Designing a nanobody against a Finegoldia glutaredoxin domain-containing protein

The target is a glutaredoxin domain-containing protein from Finegoldia, or possibly one domain of it: MKLKLYMSEKCPDCVDAIEILKNAGIDYEEINITDSMKNLKEFFTYRDNRKEFESIVKDNKVGVPMITDGKKIVFFEKLEDLRVFDED

The starting binder is a nanobody: QVQLVESGGGLVQAGGSLRLSCAASGFTSSIVIMNWFRRAPGKEREFVAAIRLSDGDTFYTDSVQGRFTISRDHAKNTVSLQMNSLRPEDTAVYYCAAMDFTETDAGFYWGQGTRVTVSA

Backbone model:
């Protein structure tokens, strides 16, 4: 299962997330939303359509760093958050 | 301090056009993308268009592609949304928004919104 991390290098939480994932040897693809307008559009499609974003939008957050396998998403803070991808 | 003020909303018949403007001030280097979002009656805000300030590259939600154009005027520090071929489903409050990464949690600055009503 291929993981994607939606991020920006301008986001301190994203920089921390990348360090955590790399130190743990997690295989993932970086999707930079501020350096690619295509990536930003993909991100806003999630943000507008996914139920998981309801609290993010309510709290006026962008919603990065976000990790997805294409089915489930998590707003990543720690390695334990990846457990969501172990369940169907 | 970041301040965003929208203008240009109003009532227009289907097939018509409107141009929205967003006067922006107080930007920092952490604001690199300007956006338009909209909130239709009974719905949450949704993305409409974005422009990257460094090079003017743009992207649009599929439903407005080819009808709306986001642009900026460097001299006036404004971002505009030209809305053509308007349809009743475009009826919404339109918000100018700036992505900001200077806080612990990245967020948005919002204008007050400007109302667009498209009649059949």
């Amino acid at each position: 299962m291929k993981l994607k991390l939606y991020m920006s290098e301008k986001c301190p939480d994203c920089v921390d997330a990348i360090e955590i994932l790399k130190n743990a040897g997690i295989d993932y693809e970086e999707i930079n939303i501020t350096d690619s307008m295509k990536n930003l559009k993909e991100f806003f499609t999630y943000r507008d359509n996914r139920k998981e974003f309801e609290s993010i939008v309510k709290d006026n957050k962008v919603g990065v760093p976000m990790i997805t396998d294409g089915k489930k998403i998590v707003f990543f803070e720690k390695l334990e958050d990846l457990r969501v991808f172990d369940e169907d | 301090q970041v301040q965003l003020v929208e203008s240009g909303g109003g009532l227009v018949q289907a097939g018509g056009s409107l141009r929205l403007s967003c006067a922006a001030s107080g930007f920092t280097s952490s604001i690199v993308i300007m956006n338009w979002f909209r909130r239709a009656p009974g719905k949450e805000r949704e993305f409409v268009a974005a422009i990257r300030l460094s090079d003017g590259d743009t992207f649009y939600t599929d439903s407005v592609q080819g009808r709306f154009t986001i642009s900026r005027d460097h001299a006036k520090n404004t971002v505009s949304l030209q809305m053509n071929s308007l349809r009743p489903e475009d009826t919404a409050v339109y918000y100018c928004a700036a992505m900001d990464f200077t806080e612990t949690d990245a967020g948005f600055y919002w204008g007050q919104g400007t109302r667009v009503t498209v009649s059949a």

The site includes a helical surface bearing target M37, L40, K41, F44 and R47, along with loops bearing S8 to C11, T34, and N60 to V62. The binder meets it with its three variable loops (CDR1 to CDR3) and some framework residues. Numbering runs sequentially along each chain and follows no antibody scheme.

All structures and changes in binding here are computed, not measured. Each design makes replacements in the best binder so far, called the reference.

The first design changes I to M at position 33 in CDR1 and F to E at position 101 in CDR3. Binder I33 rests against target T34 and L40, and F101 against target S8, K10, C11 and T34. Carrying both, the binder is predicted to interact far more weakly than the reference. No reliable pose emerges, so contacts cannot show why.

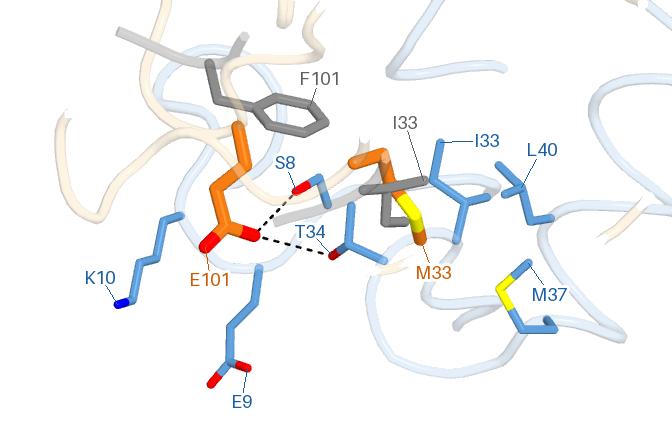
I to M at position 33 and F to E at position 101, old side chains gray and new orange, with target S8, K10, T34 and L40 in blue. Dashes in these pictures mark polar contacts in a single prediction; the text counts only contacts that most of the models share.

The next design pairs F to E at position 101 with F to I at position 59, where the CDR2 ring lies on target M37 and K41. This variant is expected to bind about the same. I59 keeps both contacts, while E101 hydrogen-bonds to target S8 and leans on K10. Glutamate can evidently fit, which casts suspicion on M33 in the previous design.

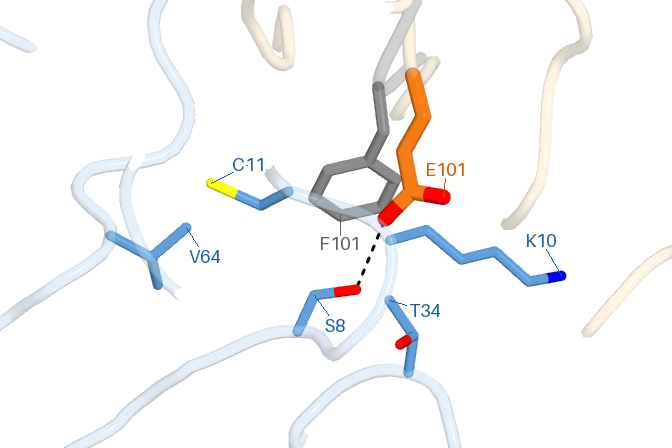
F to E at position 101, with target S8, K10, C11 and T34.

E to P at position 103 alters a CDR3 residue that grazes target P12. Modelling suggests unchanged binding. Proline makes the same marginal contact, so the glutamate probably contributes little.

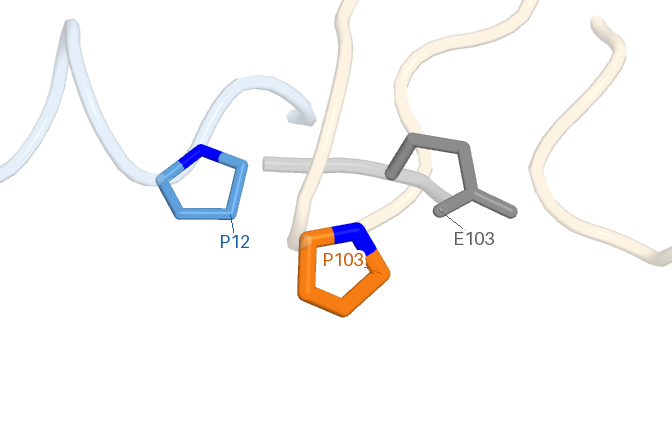
E to P at position 103, with target P12.

Further along CDR3 come T to N at position 104 and D to E at position 105. T104 brushes target D13, while D105 sits near that like charge and forms a salt bridge with target K61. The predicted interaction matches that of the reference. Both new residues keep these relationships, as might be expected from their similar chemistry.

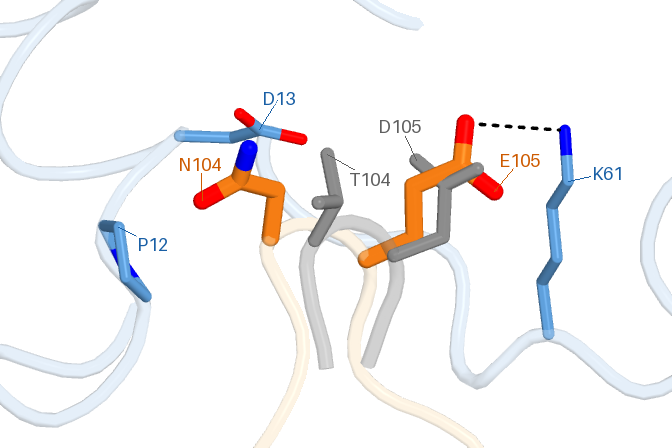
T to N at position 104 and D to E at position 105, with target P12, D13 and K61.

Another design combines I to L at position 33, against target T34 and L40, with R to Q at position 52, whose CDR2 arginine hydrogen-bonds to the target D35 backbone. This variant is expected to bind worse. Its placement is uncertain, leaving the cause open.

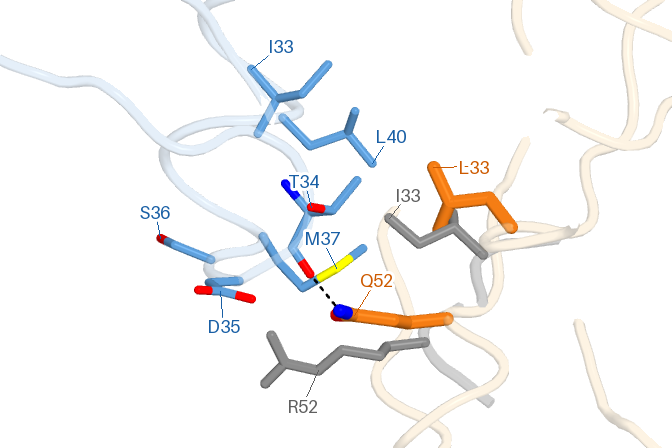
I to L at position 33 and R to Q at position 52, with target T34, D35 and L40.

Next are I to L at position 51 in CDR2 and F to P at position 108 in CDR3. I51 skims target M37, while F108 nestles against target F44, R47 and V62. The calculation suggests poorer binding. L51 has no steady partner, P108 loses F44 and R47, and binder A106 loses its backbone hydrogen bond to target V62. Proline may both leave a gap and distort the loop.

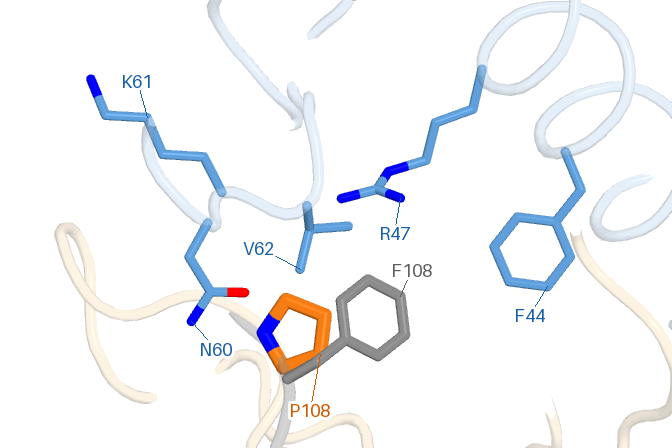
F to P at position 108, with target F44, R47, N60 and V62.

F to D at position 59, over target M37 and K41, comes with M to Y at position 99, a CDR3 residue touching target L40, F44 and V62. With these, the binder forms a weaker predicted interaction than the reference. D59 hardly reaches its neighbors, and Y99 misses L40. Either loss of nonpolar packing could be responsible.

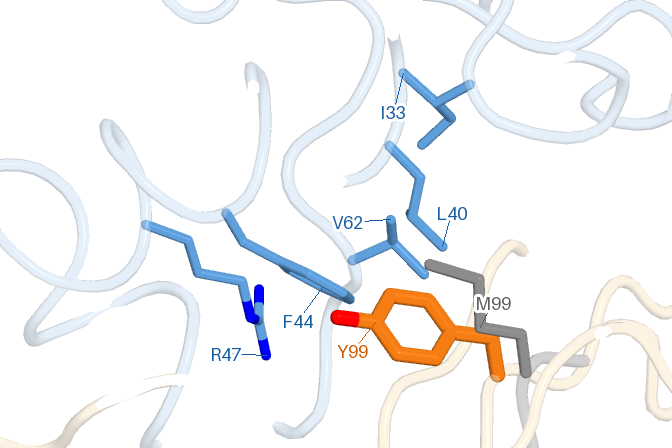
M to Y at position 99, with target L40, F44 and V62.

R to Q at position 52 now joins T to N at position 104, replacing the residues beside target D35 and D13, respectively. This variant is predicted to bind worse. Q52 bonds to the target T34 backbone instead and touches M37, while N104 stays peripheral. Since N104 is tolerated in an earlier pairing, losing the long, charged arginine is the likelier cause.

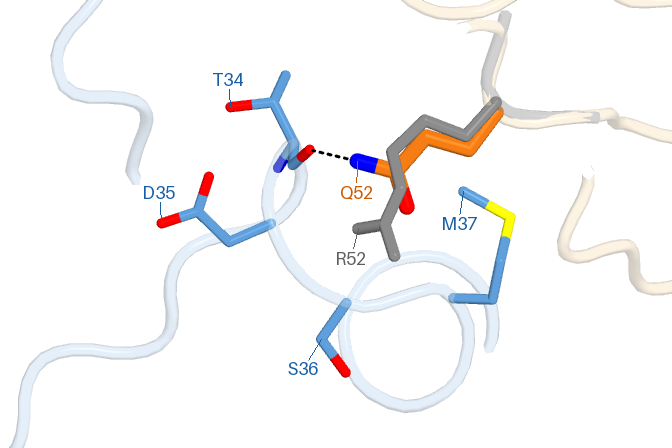
R to Q at position 52, with target T34, D35 and M37.

I to L at position 51, at the fringe of target M37, is then made alone. Modelling suggests unchanged binding. Leucine makes no lasting target contact, and its neutrality points to P108 as the problem in their shared design.

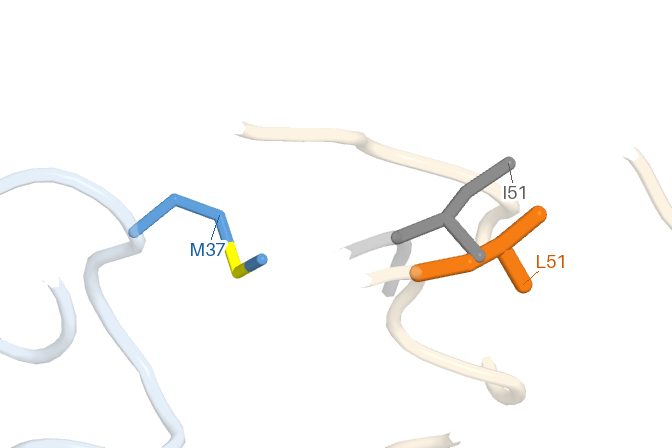
I to L at position 51, with target M37.

The following design has N to L at position 35 in CDR1 and A to F at position 106 in CDR3. N35 just reaches target F44, while A106 touches target V62 and pairs with its backbone. The computed interaction is weaker than that of the reference. L35 settles on F44 and F106 adds target C11 and V64, though binder D105 stops packing against target K61. These contacts do not readily explain the decline.

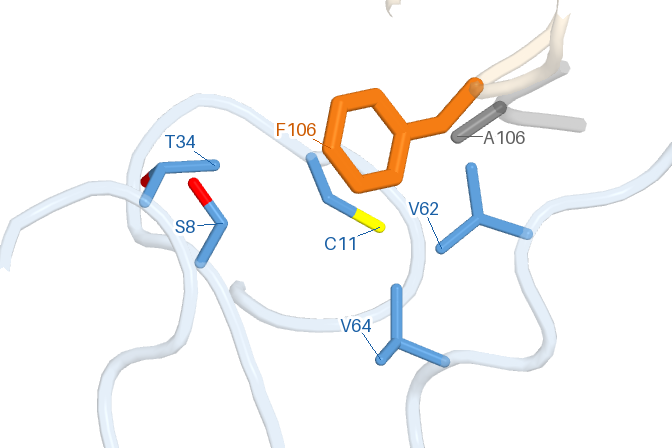
A to F at position 106, with target C11, V62 and V64.

T to R at position 104 and D to E at position 105 revisit the residues beside target D13 and K61. This variant is expected to bind about the same. R104 touches target P12 and forms salt bridges with D13 and D16, while E105 behaves like the aspartate. Charge pairs at an interface edge may barely repay the cost of shedding water.

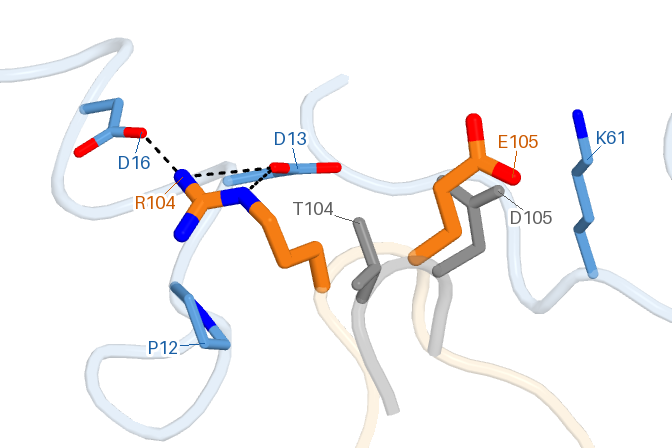
T to R at position 104 and D to E at position 105, with target P12, D13, D16 and K61.

F to P at position 59 and F to R at position 108 replace one ring on target M37 and K41 and another on target F44, R47 and V62. The calculation suggests far poorer binding. There is no dependable pose, but removing two hydrophobic contacts at once is a plausible cause.

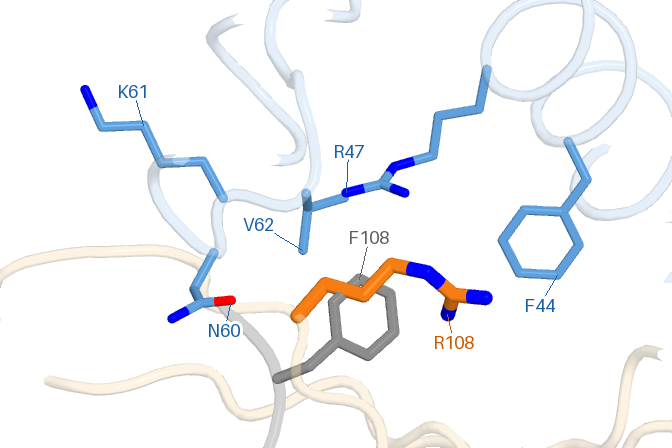
F to R at position 108, with target F44, R47 and V62.

E to P at position 103, near target P12, returns with G to R at position 107, where the CDR3 glycine lightly contacts target N60, K61 and V62. Carrying both, the binder forms a stronger predicted interaction and becomes the reference. R107 hydrogen-bonds to the target D59 backbone. Binder N35 gains packing on target F44, although binder W110 loses its bond to target N60. Proline alone is neutral and remains peripheral, so arginine probably supplies the gain, perhaps with its help.

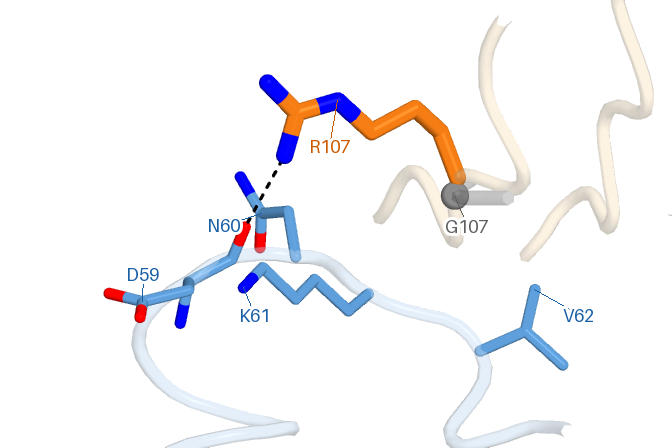
G to R at position 107, with target D59, N60, K61 and V62.

On this reference, I to S at position 33 and P to V at position 103 change a residue on target T34 and L40 and one grazing target P12. This variant is expected to bind worse. S33 scarcely reaches L40, while V103 still grazes P12. Small, polar serine probably leaves the isoleucine's space unfilled, though losing proline could also matter.

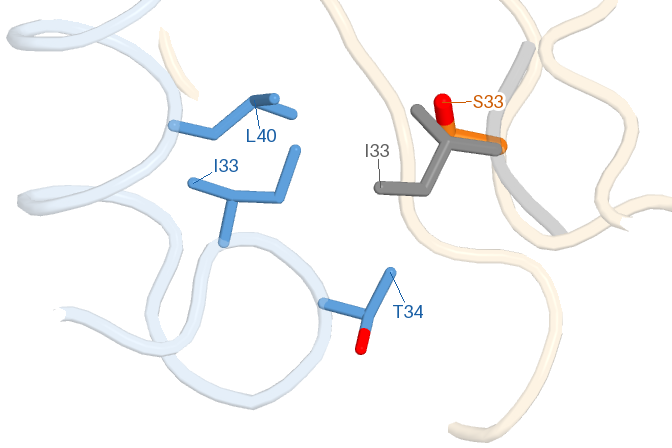
I to S at position 33, with target I33, T34 and L40.

Next come T to I at position 28 in CDR1 and T to S at position 58 in CDR2. T28 has no steady target contact, and T58 only brushes target M37. Modelling suggests better binding, and this becomes the reference. Neither new residue gains contacts, but binder R52 now meets target M37, and binder F59 extends to target L40 and F44. The benefit may come indirectly, from how CDR2 sits, and cannot be assigned to either replacement.

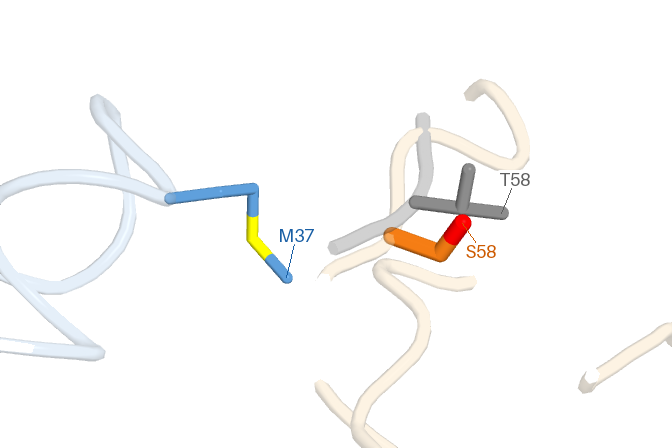
T to S at position 58, with target M37.

F to H at position 59 changes the ring that now spans target M37, L40, K41 and F44. With histidine, the predicted interaction is weaker than that of the reference. H59 keeps only M37 and K41, and some packing elsewhere loosens. A smaller, more polar ring seems less suited to this largely nonpolar patch.

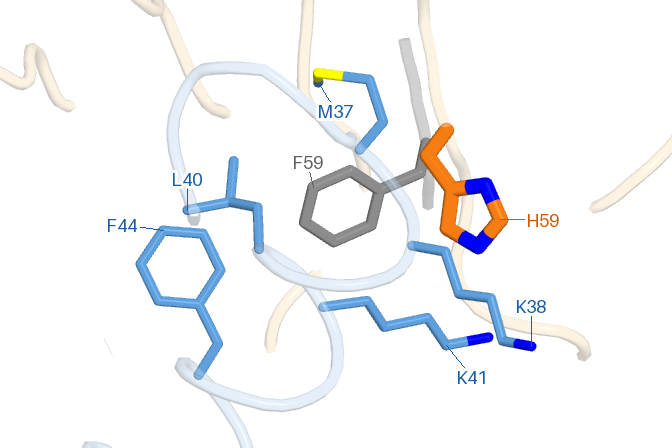
F to H at position 59, with target M37, L40, K41 and F44.

F to Y at position 101 accompanies F to L at position 108. The first ring touches target S8, K10, C11 and T34, and the second target F44, R47 and V62. This variant is predicted to bind far worse. Y101 loses T34, and L108 loses F44 and R47. Both the added hydroxyl and the missing ring may contribute.

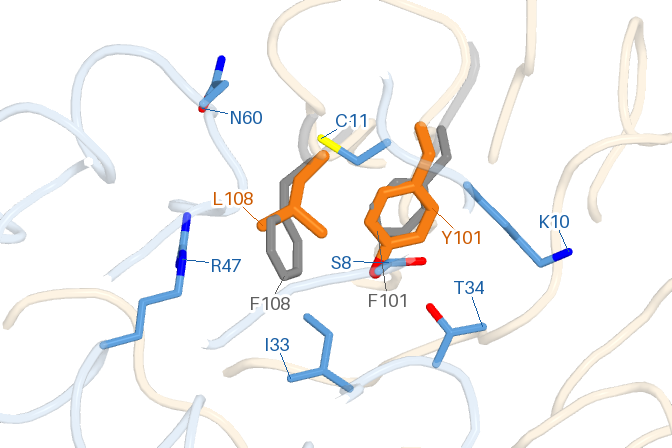
F to Y at position 101 and F to L at position 108, with target S8, K10, C11, T34 and R47.

F to V at position 108 changes only the residue against target F44, R47 and V62. The calculation suggests poorer binding. Valine keeps V62 and the backbone bond to target N60 but, like proline and leucine, misses F44 and R47. Spanning them appears to take phenylalanine's reach and flat face.

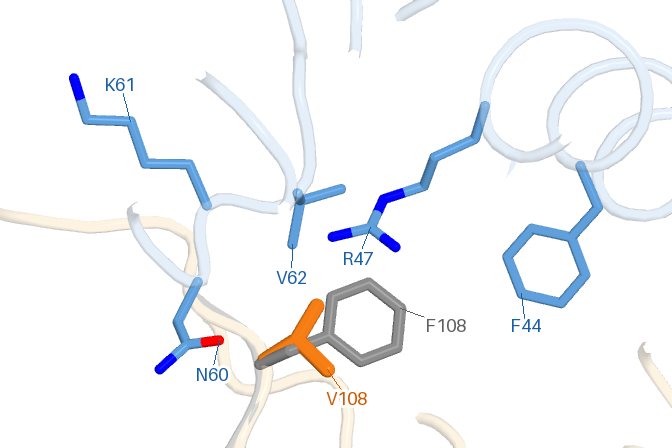
F to V at position 108, with target F44, R47, N60 and V62.

D to A at position 100 replaces a CDR3 residue with no stable target contact. Carrying alanine, the binder forms a stronger predicted interaction and becomes the reference. A100 has no steady partner either, so contacts do not explain the gain; a change in loop shape or charge is possible.

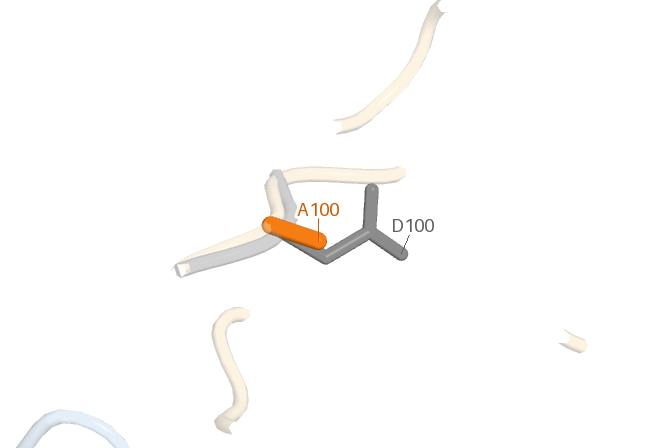
D to A at position 100, with no target residue near enough to draw.

This is the best design overall, predicted to bind far better than the start, with a confidently modelled interface. It carries T to I at position 28, T to S at position 58, D to A at position 100, E to P at position 103 and G to R at position 107.

Its sequence is: QVQLVESGGGLVQAGGSLRLSCAASGFISSIVIMNWFRRAPGKEREFVAAIRLSDGDSFYTDSVQGRFTISRDHAKNTVSLQMNSLRPEDTAVYYCAAMAFTPTDARFYWGQGTRVTVSA

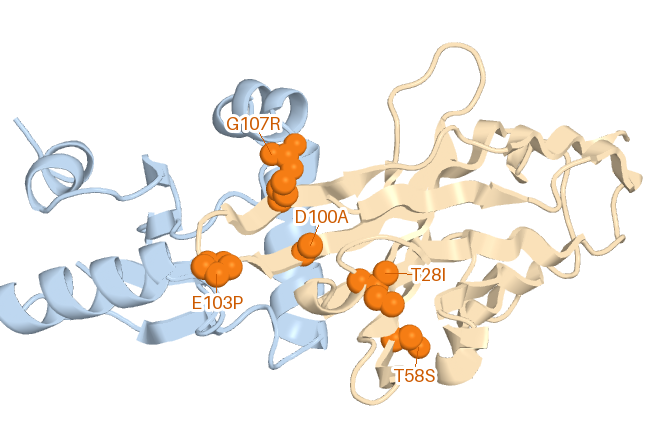
The final complex, with the target pale blue, the binder pale orange and side chains that differ from the start as orange spheres.

The predictions favor a binder that covers target M37, L40, F44 and V62 with hydrophobic side chains: I33, F59, M99 and F108. Single replacements support phenylalanine at 59 and 108, although isoleucine at 59 is tolerated in one pairing. Evidence for I33, M99 and the backbone-binding R52 comes from paired replacements and is less direct. Binder F101 covers the target loop around K10, where glutamate can also fit. Around this core, binder A106 and F108 pair with the target backbone, and framework D62 and W110 bond to target K41 and N60, respectively.

The predictions also favor R107 alongside P103, with the arginine ending up against target N60, as well as I28 with S58, and A100, which seem to act indirectly. They disfavor small or polar residues in the hydrophobic core, nonaromatic replacements at 108, and added bulk at 35 and 106 together. Extra salt bridges to target D13 and D16 bring no predicted gain.